User: The target is a Staphylococcus pathogenicity island protein.

Target sequence: MKKEAYNPKEVDNQKNEKLTVDELMIYNTIKNSKTKYITREKILNVLGYPQSDSNDRKVRAIVNKLITQHNLGIGSSYIQSQRGYYIIRNEEDKQQAIKSLRNLHKGLLERLEALENLKF

Starting antibody Fv, numbered sequentially along each chain: VH: EVQLVQSGAEVKKPGASVKVSCKASGYTFTDSLMHWVRQAPGQGLEWIGGILLFNLEGKYRQKFQGRVTMTADTSTSTVYMELSSLRSEDTAVYYCARSTYDAETGTLYLTLDVWGQGTLVTVSS VL: DVQVTQSPSSLSASVGDRVTITCRSSQSLENYDGISFLSWYLHKPGKAPQLLIYEASNRASGVPDRFSGSGSGTDFTLTISSLQPEDFATYYCMQSKVIRLTFGQGTKVEIK

Here is the predicted structure of the unmutated complex.
Amino acid sequence: MKKEAYNPKEVDNQKNEKLTVDELMIYNTIKNSKTKYITREKILNVLGYPQSDSNDRKVRAIVNKLITQHNLGIGSSYIQSQRGYYIIRNEEDKQQAIKSLRNLHKGLLERLEALENLKF
Amino acid sequence: EVQLVQSGAEVKKPGASVKVSCKASGYTFTDSLMHWVRQAPGQGLEWIGGILLFNLEGKYRQKFQGRVTMTADTSTSTVYMELSSLRSEDTAVYYCARSTYDAETGTLYLTLDVWGQGTLVTVSS
Amino acid sequence: DVQVTQSPSSLSASVGDRVTITCRSSQSLENYDGISFLSWYLHKPGKAPQLLIYEASNRASGVPDRFSGSGSGTDFTLTISSLQPEDFATYYCMQSKVIRLTFGQGTKVEIK
């Protein structure tokens, strides 16, 4: 693959799309949480949406867009006492979020390799 | 100077509709949320709903669901609130009020920093 | 929904008096960063409401320094250090932690 020099102006131009209402509401619910970590269940409660698998998937999809399309710093924690989303406020938070994603990615690759090695 | 100027007083019969306008000037219209707040006689302030002006998406208080519509014309920097199936309890002064958001950070500022002058809507037989 | 309740509903005062109005929220308005999402408004008959205080304690632009806000979490106070003739009005607190904005019932400050 061709490697291009990093150009921050080009990246910033791709980030200029405005947030939808749902994106703004979910992002600000996370930002305005009393606690550092807020679960998807609590986000739905704050917004007045029913607890359902469909609404849970919608929150996950919107958080993914907030991170990948809007470059807003949101981490995920899967530690039982600290489950949920949080705003990345500093380098420590950033490294926590990256570590969590790398662990999930490593686990998926290990599972994939195990399946590829099945003999028939 | 930032200003919100509303349309004039209305007298309506029960069952009719009213459409109140709010013209904004002195700021970037689409970088804001416009809210509508009312005050019935002898009552306090009541939030009705709000509309994001860059994409015209609205949120309403549940008790107004189905009776209220908020729209805007970005070419004239004007927001409209239409309330249908009017009842005598809808007699109130209706205000538009602005809040802002930062599109780069995604932050909503939900304080109502600029208000219109108010529009009296009287619903009587 | 988040409810906010003001006390008192009305008061009588003279020019020069110190006036204190309280606002209580049914749940904490404070976020993890210590910001409390409570604002105060002044409303006179026939006039538009006016923002006085945002985020519990910050004066809005052009608001005289005799107005101050304090408190955090669930309990908030608006103080007028020396009441002026133009300060006779109804005062409202408002929560903005969630988008369904809610106002207190109001406190009418009347001339004694």

Expert: Every structure and change in binding described here is a computed prediction, not a measurement.

User: Report the expected binding outcome of light-chain Glu30→Gln + Asp33→Val relative to the start.

Expert: Likely greatly impaired. Glu30 only grazes the target, but Asp33 forms a salt bridge with target Arg89, which valine cannot make. That loss is a plausible cause, though the mutant has no reliable pose to inspect.

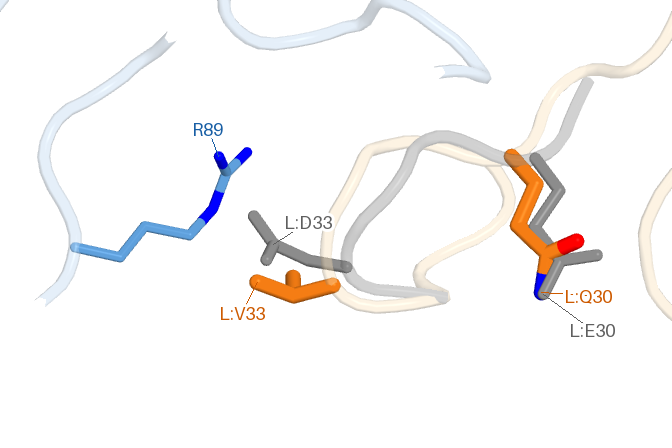
Light-chain Glu30→Gln + Asp33→Val laid onto the earlier pose near target Arg89, with old side chains gray, new ones orange and target residues blue. In every panel, a dashed line is a polar contact in that particular model; only those that persist from model to model count as bonds in the text.

User: Does heavy-chain Leu108→Val + light-chain Phe37→Leu leave binding better or worse?

Expert: Far worse, by prediction. Leu108 lies against target Leu24 and Asn28, and Phe37 against target Asn32. Smaller side chains may leave gaps, but the new pose is too uncertain to tell. The start remains the working design.

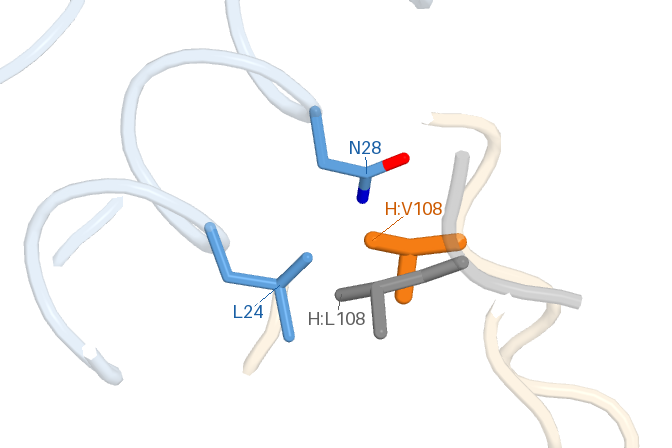
Heavy-chain Leu108→Val beside target Leu24 and Asn28.

User: Estimate whether heavy-chain Lys59→Ile + light-chain Ser28→Tyr improves, impairs or maintains binding.

Expert: It likely improves binding and becomes the working design. Ile59 gives up lysine's hydrogen bond to target Tyr49 but touches target Val21 as well as Met25, a good nonpolar match. Tyr28, like serine, rests against target Lys34. The pose shifts, breaking the salt bridge between heavy-chain Asp31 and target Lys18. Either mutation could explain the gain.

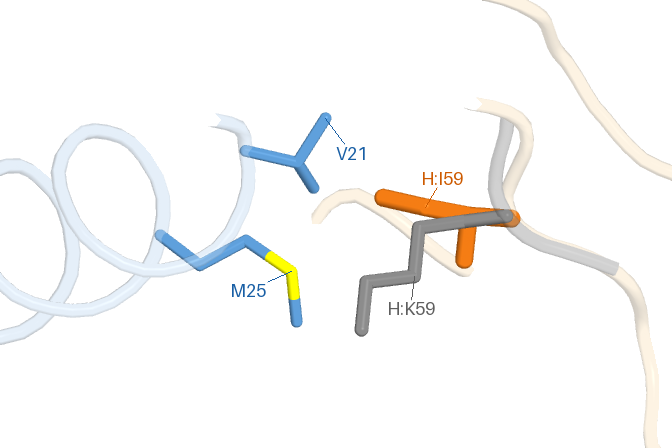
Heavy-chain Lys59→Ile near target Val21 and Met25, with the old binder laid onto the new pose.

User: Evaluate the effect of heavy-chain Phe54→Tyr + light-chain Tyr32→Ile on affinity.

Expert: Predicted affinity decreases. Tyr54 gains a hydrogen bond to the backbone of target Leu19, but Ile32 loses tyrosine's contacts with target Thr35 and Arg89 and the backbone bond to target Lys34. Those losses may outweigh the gain.

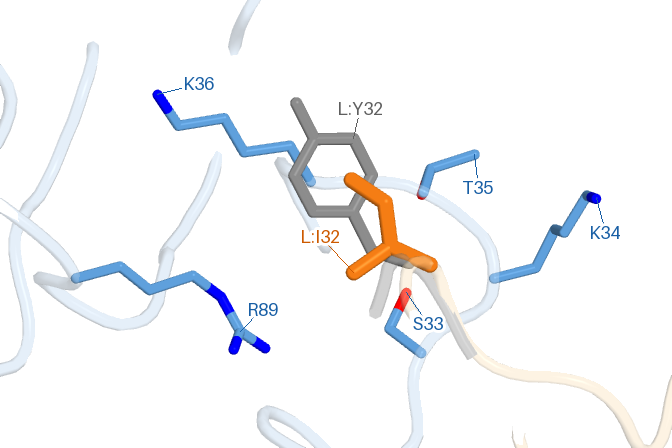
Light-chain Tyr32→Ile beside target Ser33 through Lys36 and Arg89.

User: Does light-chain Lys97→Leu make the association less stable?

Expert: No, the modelled association becomes more stable, and Leu97 is kept. It retains the backbone hydrogen bond to target Asn32 and now also packs against that residue. As the pose shifts, light-chain Gln27 hydrogen-bonds to target Lys42 and Asn45, and light-chain Val98 meets target Leu47, so some benefit may be indirect.

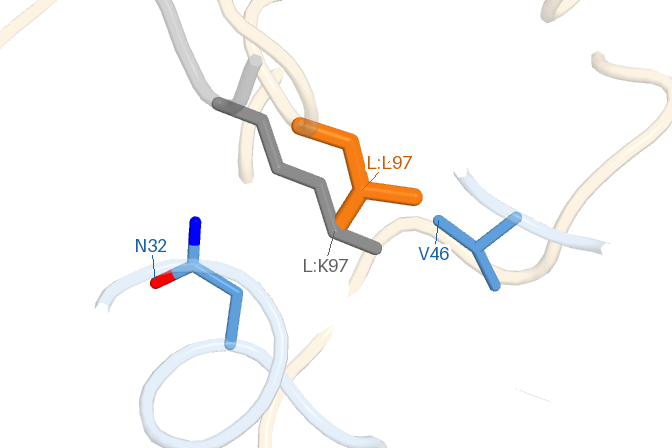
Light-chain Lys97→Leu near target Asn32 and Val46.

User: What is the expected outcome of light-chain Tyr28→Ser relative to the working design?

Expert: Binding is likely impaired. Serine hardly reaches target Lys34, the pose moves, and the new contacts of light-chain Gln27 and Val98 disappear. This reversion suggests that the ring, lying against the lysine, helps position the light chain.

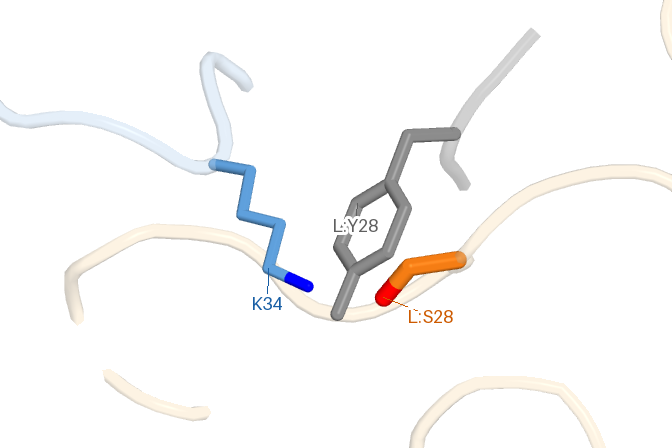
Light-chain Tyr28→Ser beside target Lys34.

User: Is binding better or worse with heavy-chain Ile59→Lys + Gly106→Leu?

Expert: Worse, in the prediction. Lys59 adds a salt bridge to target Asp22 and a hydrogen bond to target Tyr49, while Leu106 reaches target Leu19, Tyr27 and Leu72. Light-chain hydrogen bonds to target Lys31 and Asn32 are lost, but the contacts do not clearly explain the decline.

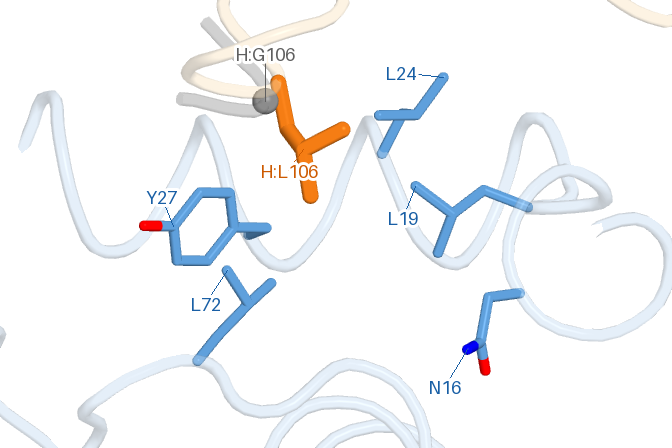
Heavy-chain Gly106→Leu among target Leu19, Leu24, Tyr27 and Leu72.

User: Does heavy-chain Phe54→Tyr + Ala103→Arg + light-chain Tyr28→Ser + Tyr32→Trp improve, impair or maintain binding?

Expert: It likely impairs binding severely. Trp32 preserves tyrosine's contacts, Tyr54 bonds to the backbone of target Glu17 and Leu19, and Arg103 scarcely engages. Ser28 again lets go of target Lys34, and light-chain Gln27 loses its hydrogen bonds. Ser28, unfavorable alone, probably accounts for part of the drop.

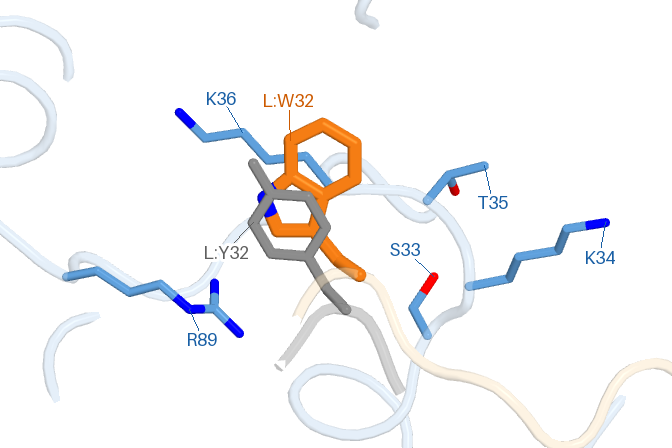
Light-chain Tyr32→Trp beside target Ser33 through Lys36 and Arg89.

User: How does heavy-chain Glu104→Arg affect affinity?

Expert: No discernible effect is predicted. Neither side chain holds a lasting contact with the target, which may be why reversing the charge matters little. The working design is unchanged.

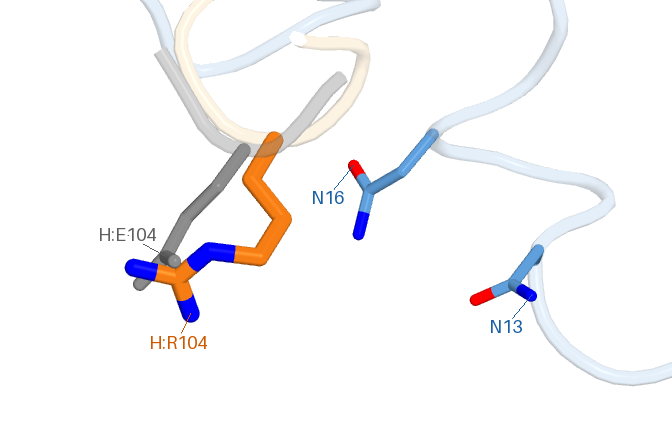
Heavy-chain Glu104→Arg with target Asn13 and Asn16.

User: Does heavy-chain Gly106→Leu alone destabilize the association?

Expert: No, computed stability is about the same, and the mutant is set aside. New packing against target Leu19, Tyr27 and Leu72 may be offset by lost light-chain contacts with target Lys31 and Arg89. This points to Ile59→Lys as the likely liability in the earlier pair, despite its salt bridge.

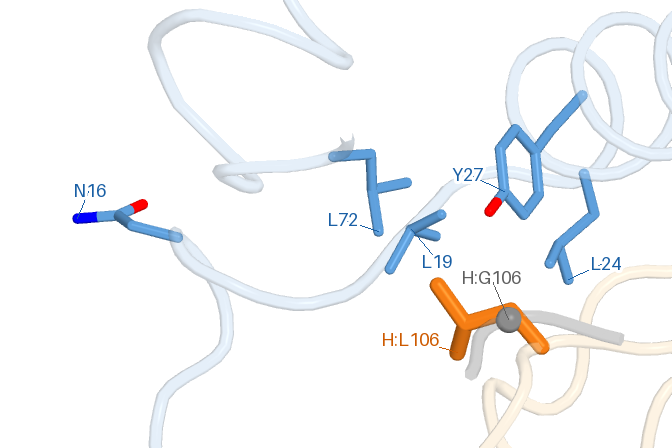
Heavy-chain Gly106→Leu with target Leu19, Leu24, Tyr27 and Leu72.

User: Report the expected outcome of heavy-chain Tyr101→Ile + Thr107→Gln.

Expert: Likely comparable to the working design, which stays. Ile101 still touches target Leu24, and Gln107 still hydrogen-bonds to target Lys31, so each seems to fill its predecessor's main role.

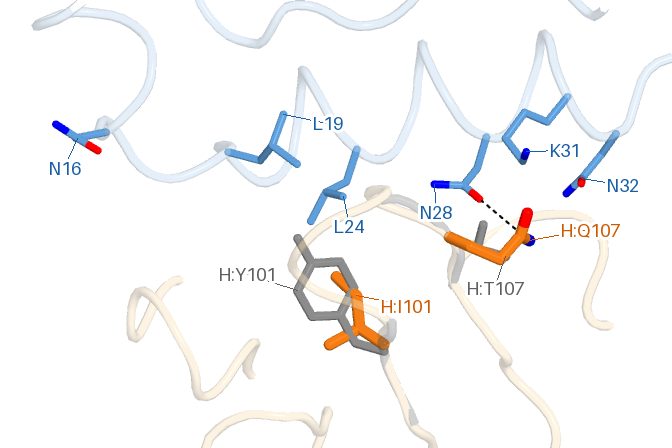
Heavy-chain Tyr101→Ile + Thr107→Gln near target Leu24, Asn28 and Lys31.

User: Tell me whether heavy-chain Phe54→Tyr + Ala103→Arg + Glu104→Arg + Gly106→Leu leaves binding better or worse.

Expert: Better, by prediction, and all four carry forward. Tyr54 bonds to the backbone of target Glu17, which phenylalanine only brushes. Arg104 now meets target Glu10 and pairs backbones with target Val11, while Leu106 nestles among target Val11, Leu19, Tyr27 and Leu72. Arg103 stays peripheral. Since Arg104 and Leu106 are each neutral alone, the gain may depend on the combination engaging the target's N-terminal stretch.

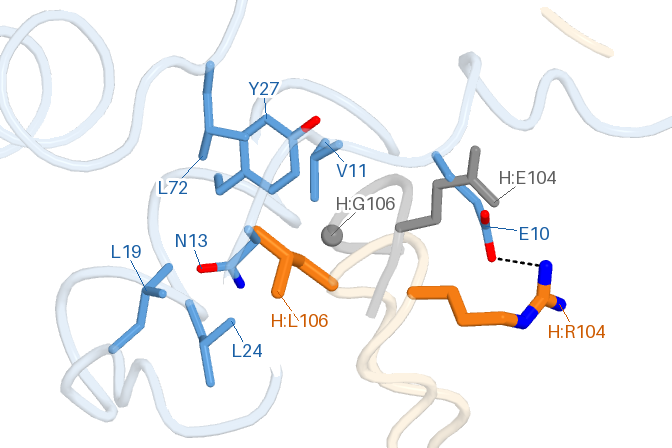
Heavy-chain Glu104→Arg + Gly106→Leu near target Glu10, Val11, Leu19, Tyr27 and Leu72.

User: Estimate whether light-chain Asn31→Trp improves, impairs or maintains binding.

Expert: It likely impairs binding greatly. Tryptophan still touches target Asn32, but the pose shifts, separating heavy-chain Leu108 from target Asn28 and heavy-chain Ile59 from target Met25. The bulky ring probably cannot fit without disturbing the center of the interface.

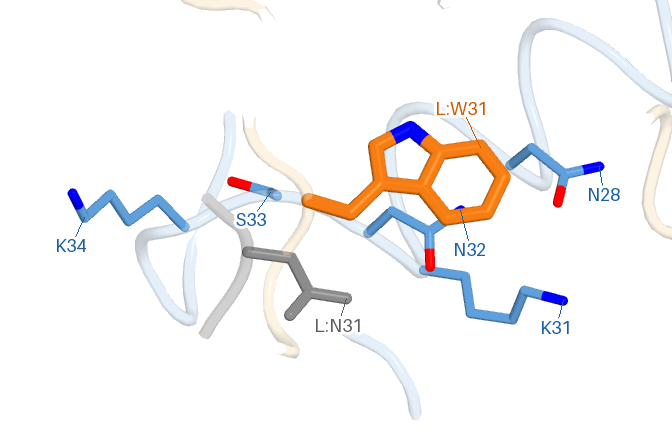
Light-chain Asn31→Trp beside target Asn28 and Lys31 through Lys34.

User: Evaluate the effect of light-chain Tyr32→Thr + Arg100→Phe on affinity.

Expert: Predicted affinity increases, making this the working design. Phe100 trades arginine's hydrogen bond to target Tyr49 for packing against target Met25, Leu47 and Tyr49, a hydrophobic patch suited to an aromatic ring. Thr32 keeps only the contact with target Thr35. The new packing may drive the gain, but neither mutation is tested alone.

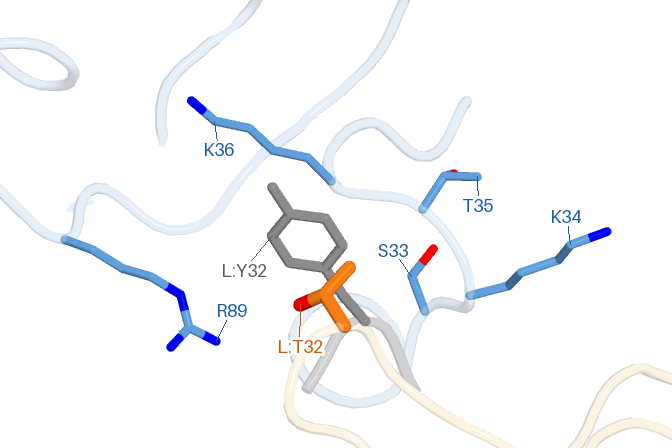
Light-chain Tyr32→Thr beside target Ser33 through Lys36 and Arg89.

User: Does heavy-chain Tyr101→Phe make the association less stable?

Expert: No, modelled stability is about the same, and Tyr101 stays. Either ring rests against target Leu24, so the hydroxyl appears dispensable.

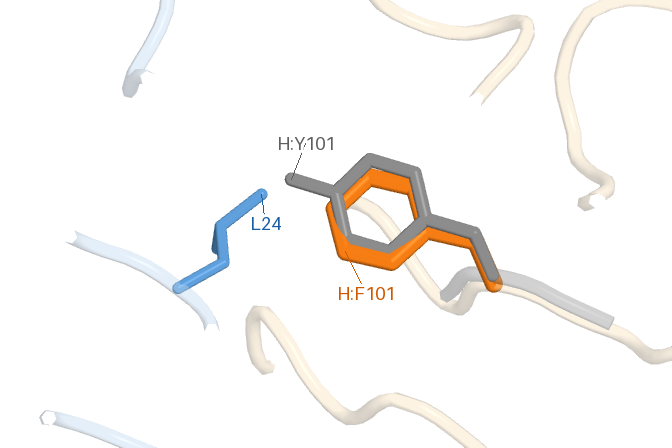
Heavy-chain Tyr101→Phe beside target Leu24.

User: What outcome is expected from heavy-chain Tyr54→Asp + light-chain Gln27→Tyr + Asp33→Tyr + Val98→Met?

Expert: Binding is likely impaired relative to the working design. Asp54 stays against target Lys18, but Tyr27 lacks glutamine's hydrogen bonds to target Lys42 and Asn45. Tyr33 replaces the salt bridge to target Arg89 with a hydrogen bond and packing, and Met98 loses target Val46. The lost polar pairings may matter, though no single mutation can be blamed.

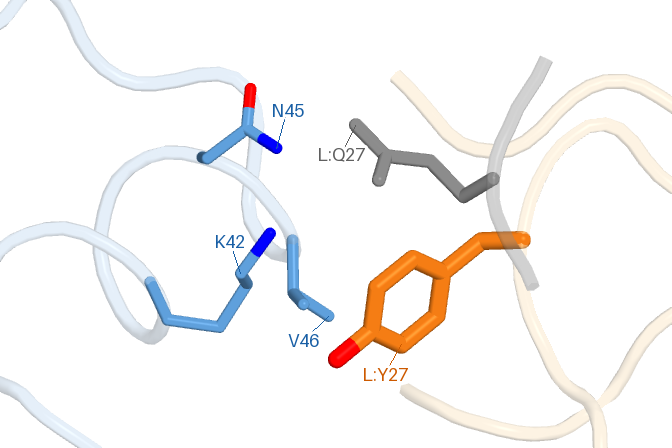
Light-chain Gln27→Tyr near target Lys42, Asn45 and Val46.

User: Is binding better or worse with heavy-chain Tyr101→Phe + Arg103→Thr + Leu108→Phe + light-chain Val98→Thr?

Expert: Neither; predicted binding looks about equal, so the working design stands. Despite a shifted pose, the old contacts persist: Phe101 with target Leu24, Phe108 with target Leu24 and Asn28, and Thr98 with target Val46 and Leu47. Neither residue at heavy-chain position 103 consistently reaches the target.

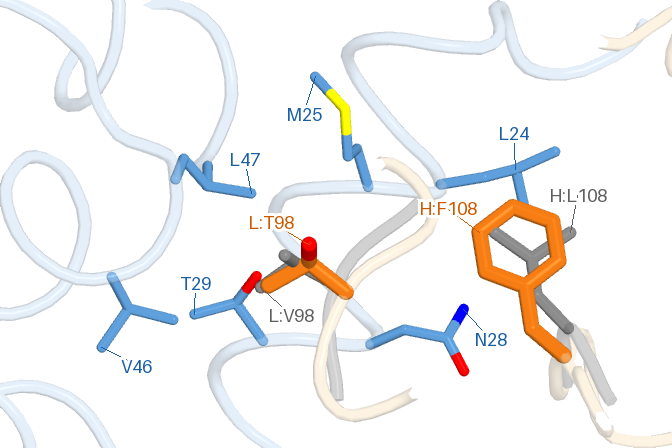
Heavy-chain Leu108→Phe + light-chain Val98→Thr near target Leu24, Asn28, Val46 and Leu47.

User: Which design is best overall?

Expert: The working design, predicted to bind far better than the start: VH: EVQLVQSGAEVKKPGASVKVSCKASGYTFTDSLMHWVRQAPGQGLEWIGGILLYNLEGIYRQKFQGRVTMTADTSTSTVYMELSSLRSEDTAVYYCARSTYDRRTLTLYLTLDVWGQGTLVTVSS VL: DVQVTQSPSSLSASVGDRVTITCRSSQYLENTDGISFLSWYLHKPGKAPQLLIYEASNRASGVPDRFSGSGSGTDFTLTISSLQPEDFATYYCMQSLVIFLTFGQGTKVEIK

It carries heavy-chain Phe54→Tyr + Lys59→Ile + Ala103→Arg + Glu104→Arg + Gly106→Leu and light-chain Ser28→Tyr + Tyr32→Thr + Lys97→Leu + Arg100→Phe, and its interface is modelled with confidence.

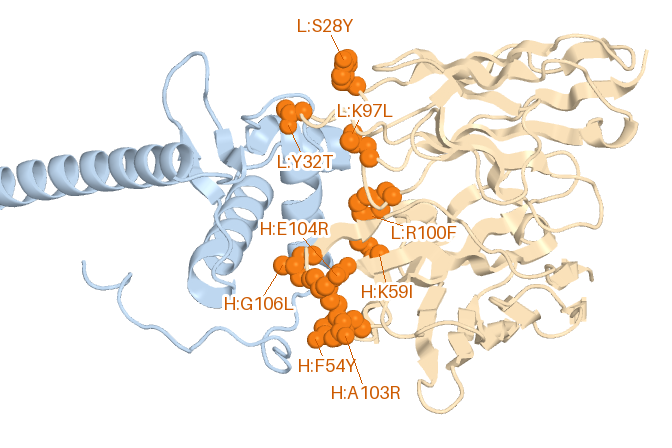
The final complex, with the target pale blue, the binder pale orange and side chains that differ from the start as orange spheres.

User: What does this target want from a binder?

Expert: The predictions favor nonpolar side chains over the target's hydrophobic surface. On the heavy chain, Ile59 covers target Val21, while Tyr101, Leu106 and Leu108 surround target Leu24, with backbone bonds from the leucines to target Asn28. On the light chain, Val98 and Phe100 cover target Met25, Val46, Leu47 and Tyr49. Light-chain Leu97 against target Asn32 and Tyr28 against target Lys34 have the clearest individual support, whereas heavy-chain Leu106 and light-chain Phe100 enter only as parts of favorable combinations.

Around that packing, the predictions favor keeping polar partners: light-chain Gln27 for target Lys42 and Asn45, and light-chain Asp33 for target Arg89, though this evidence comes from combined mutations. Heavy-chain position 101 appears to accept several hydrophobic side chains.

They disfavor tryptophan at light-chain position 31, serine at light-chain position 28, probably lysine at heavy-chain position 59, and shrinking heavy-chain Leu108 and light-chain Phe37 together.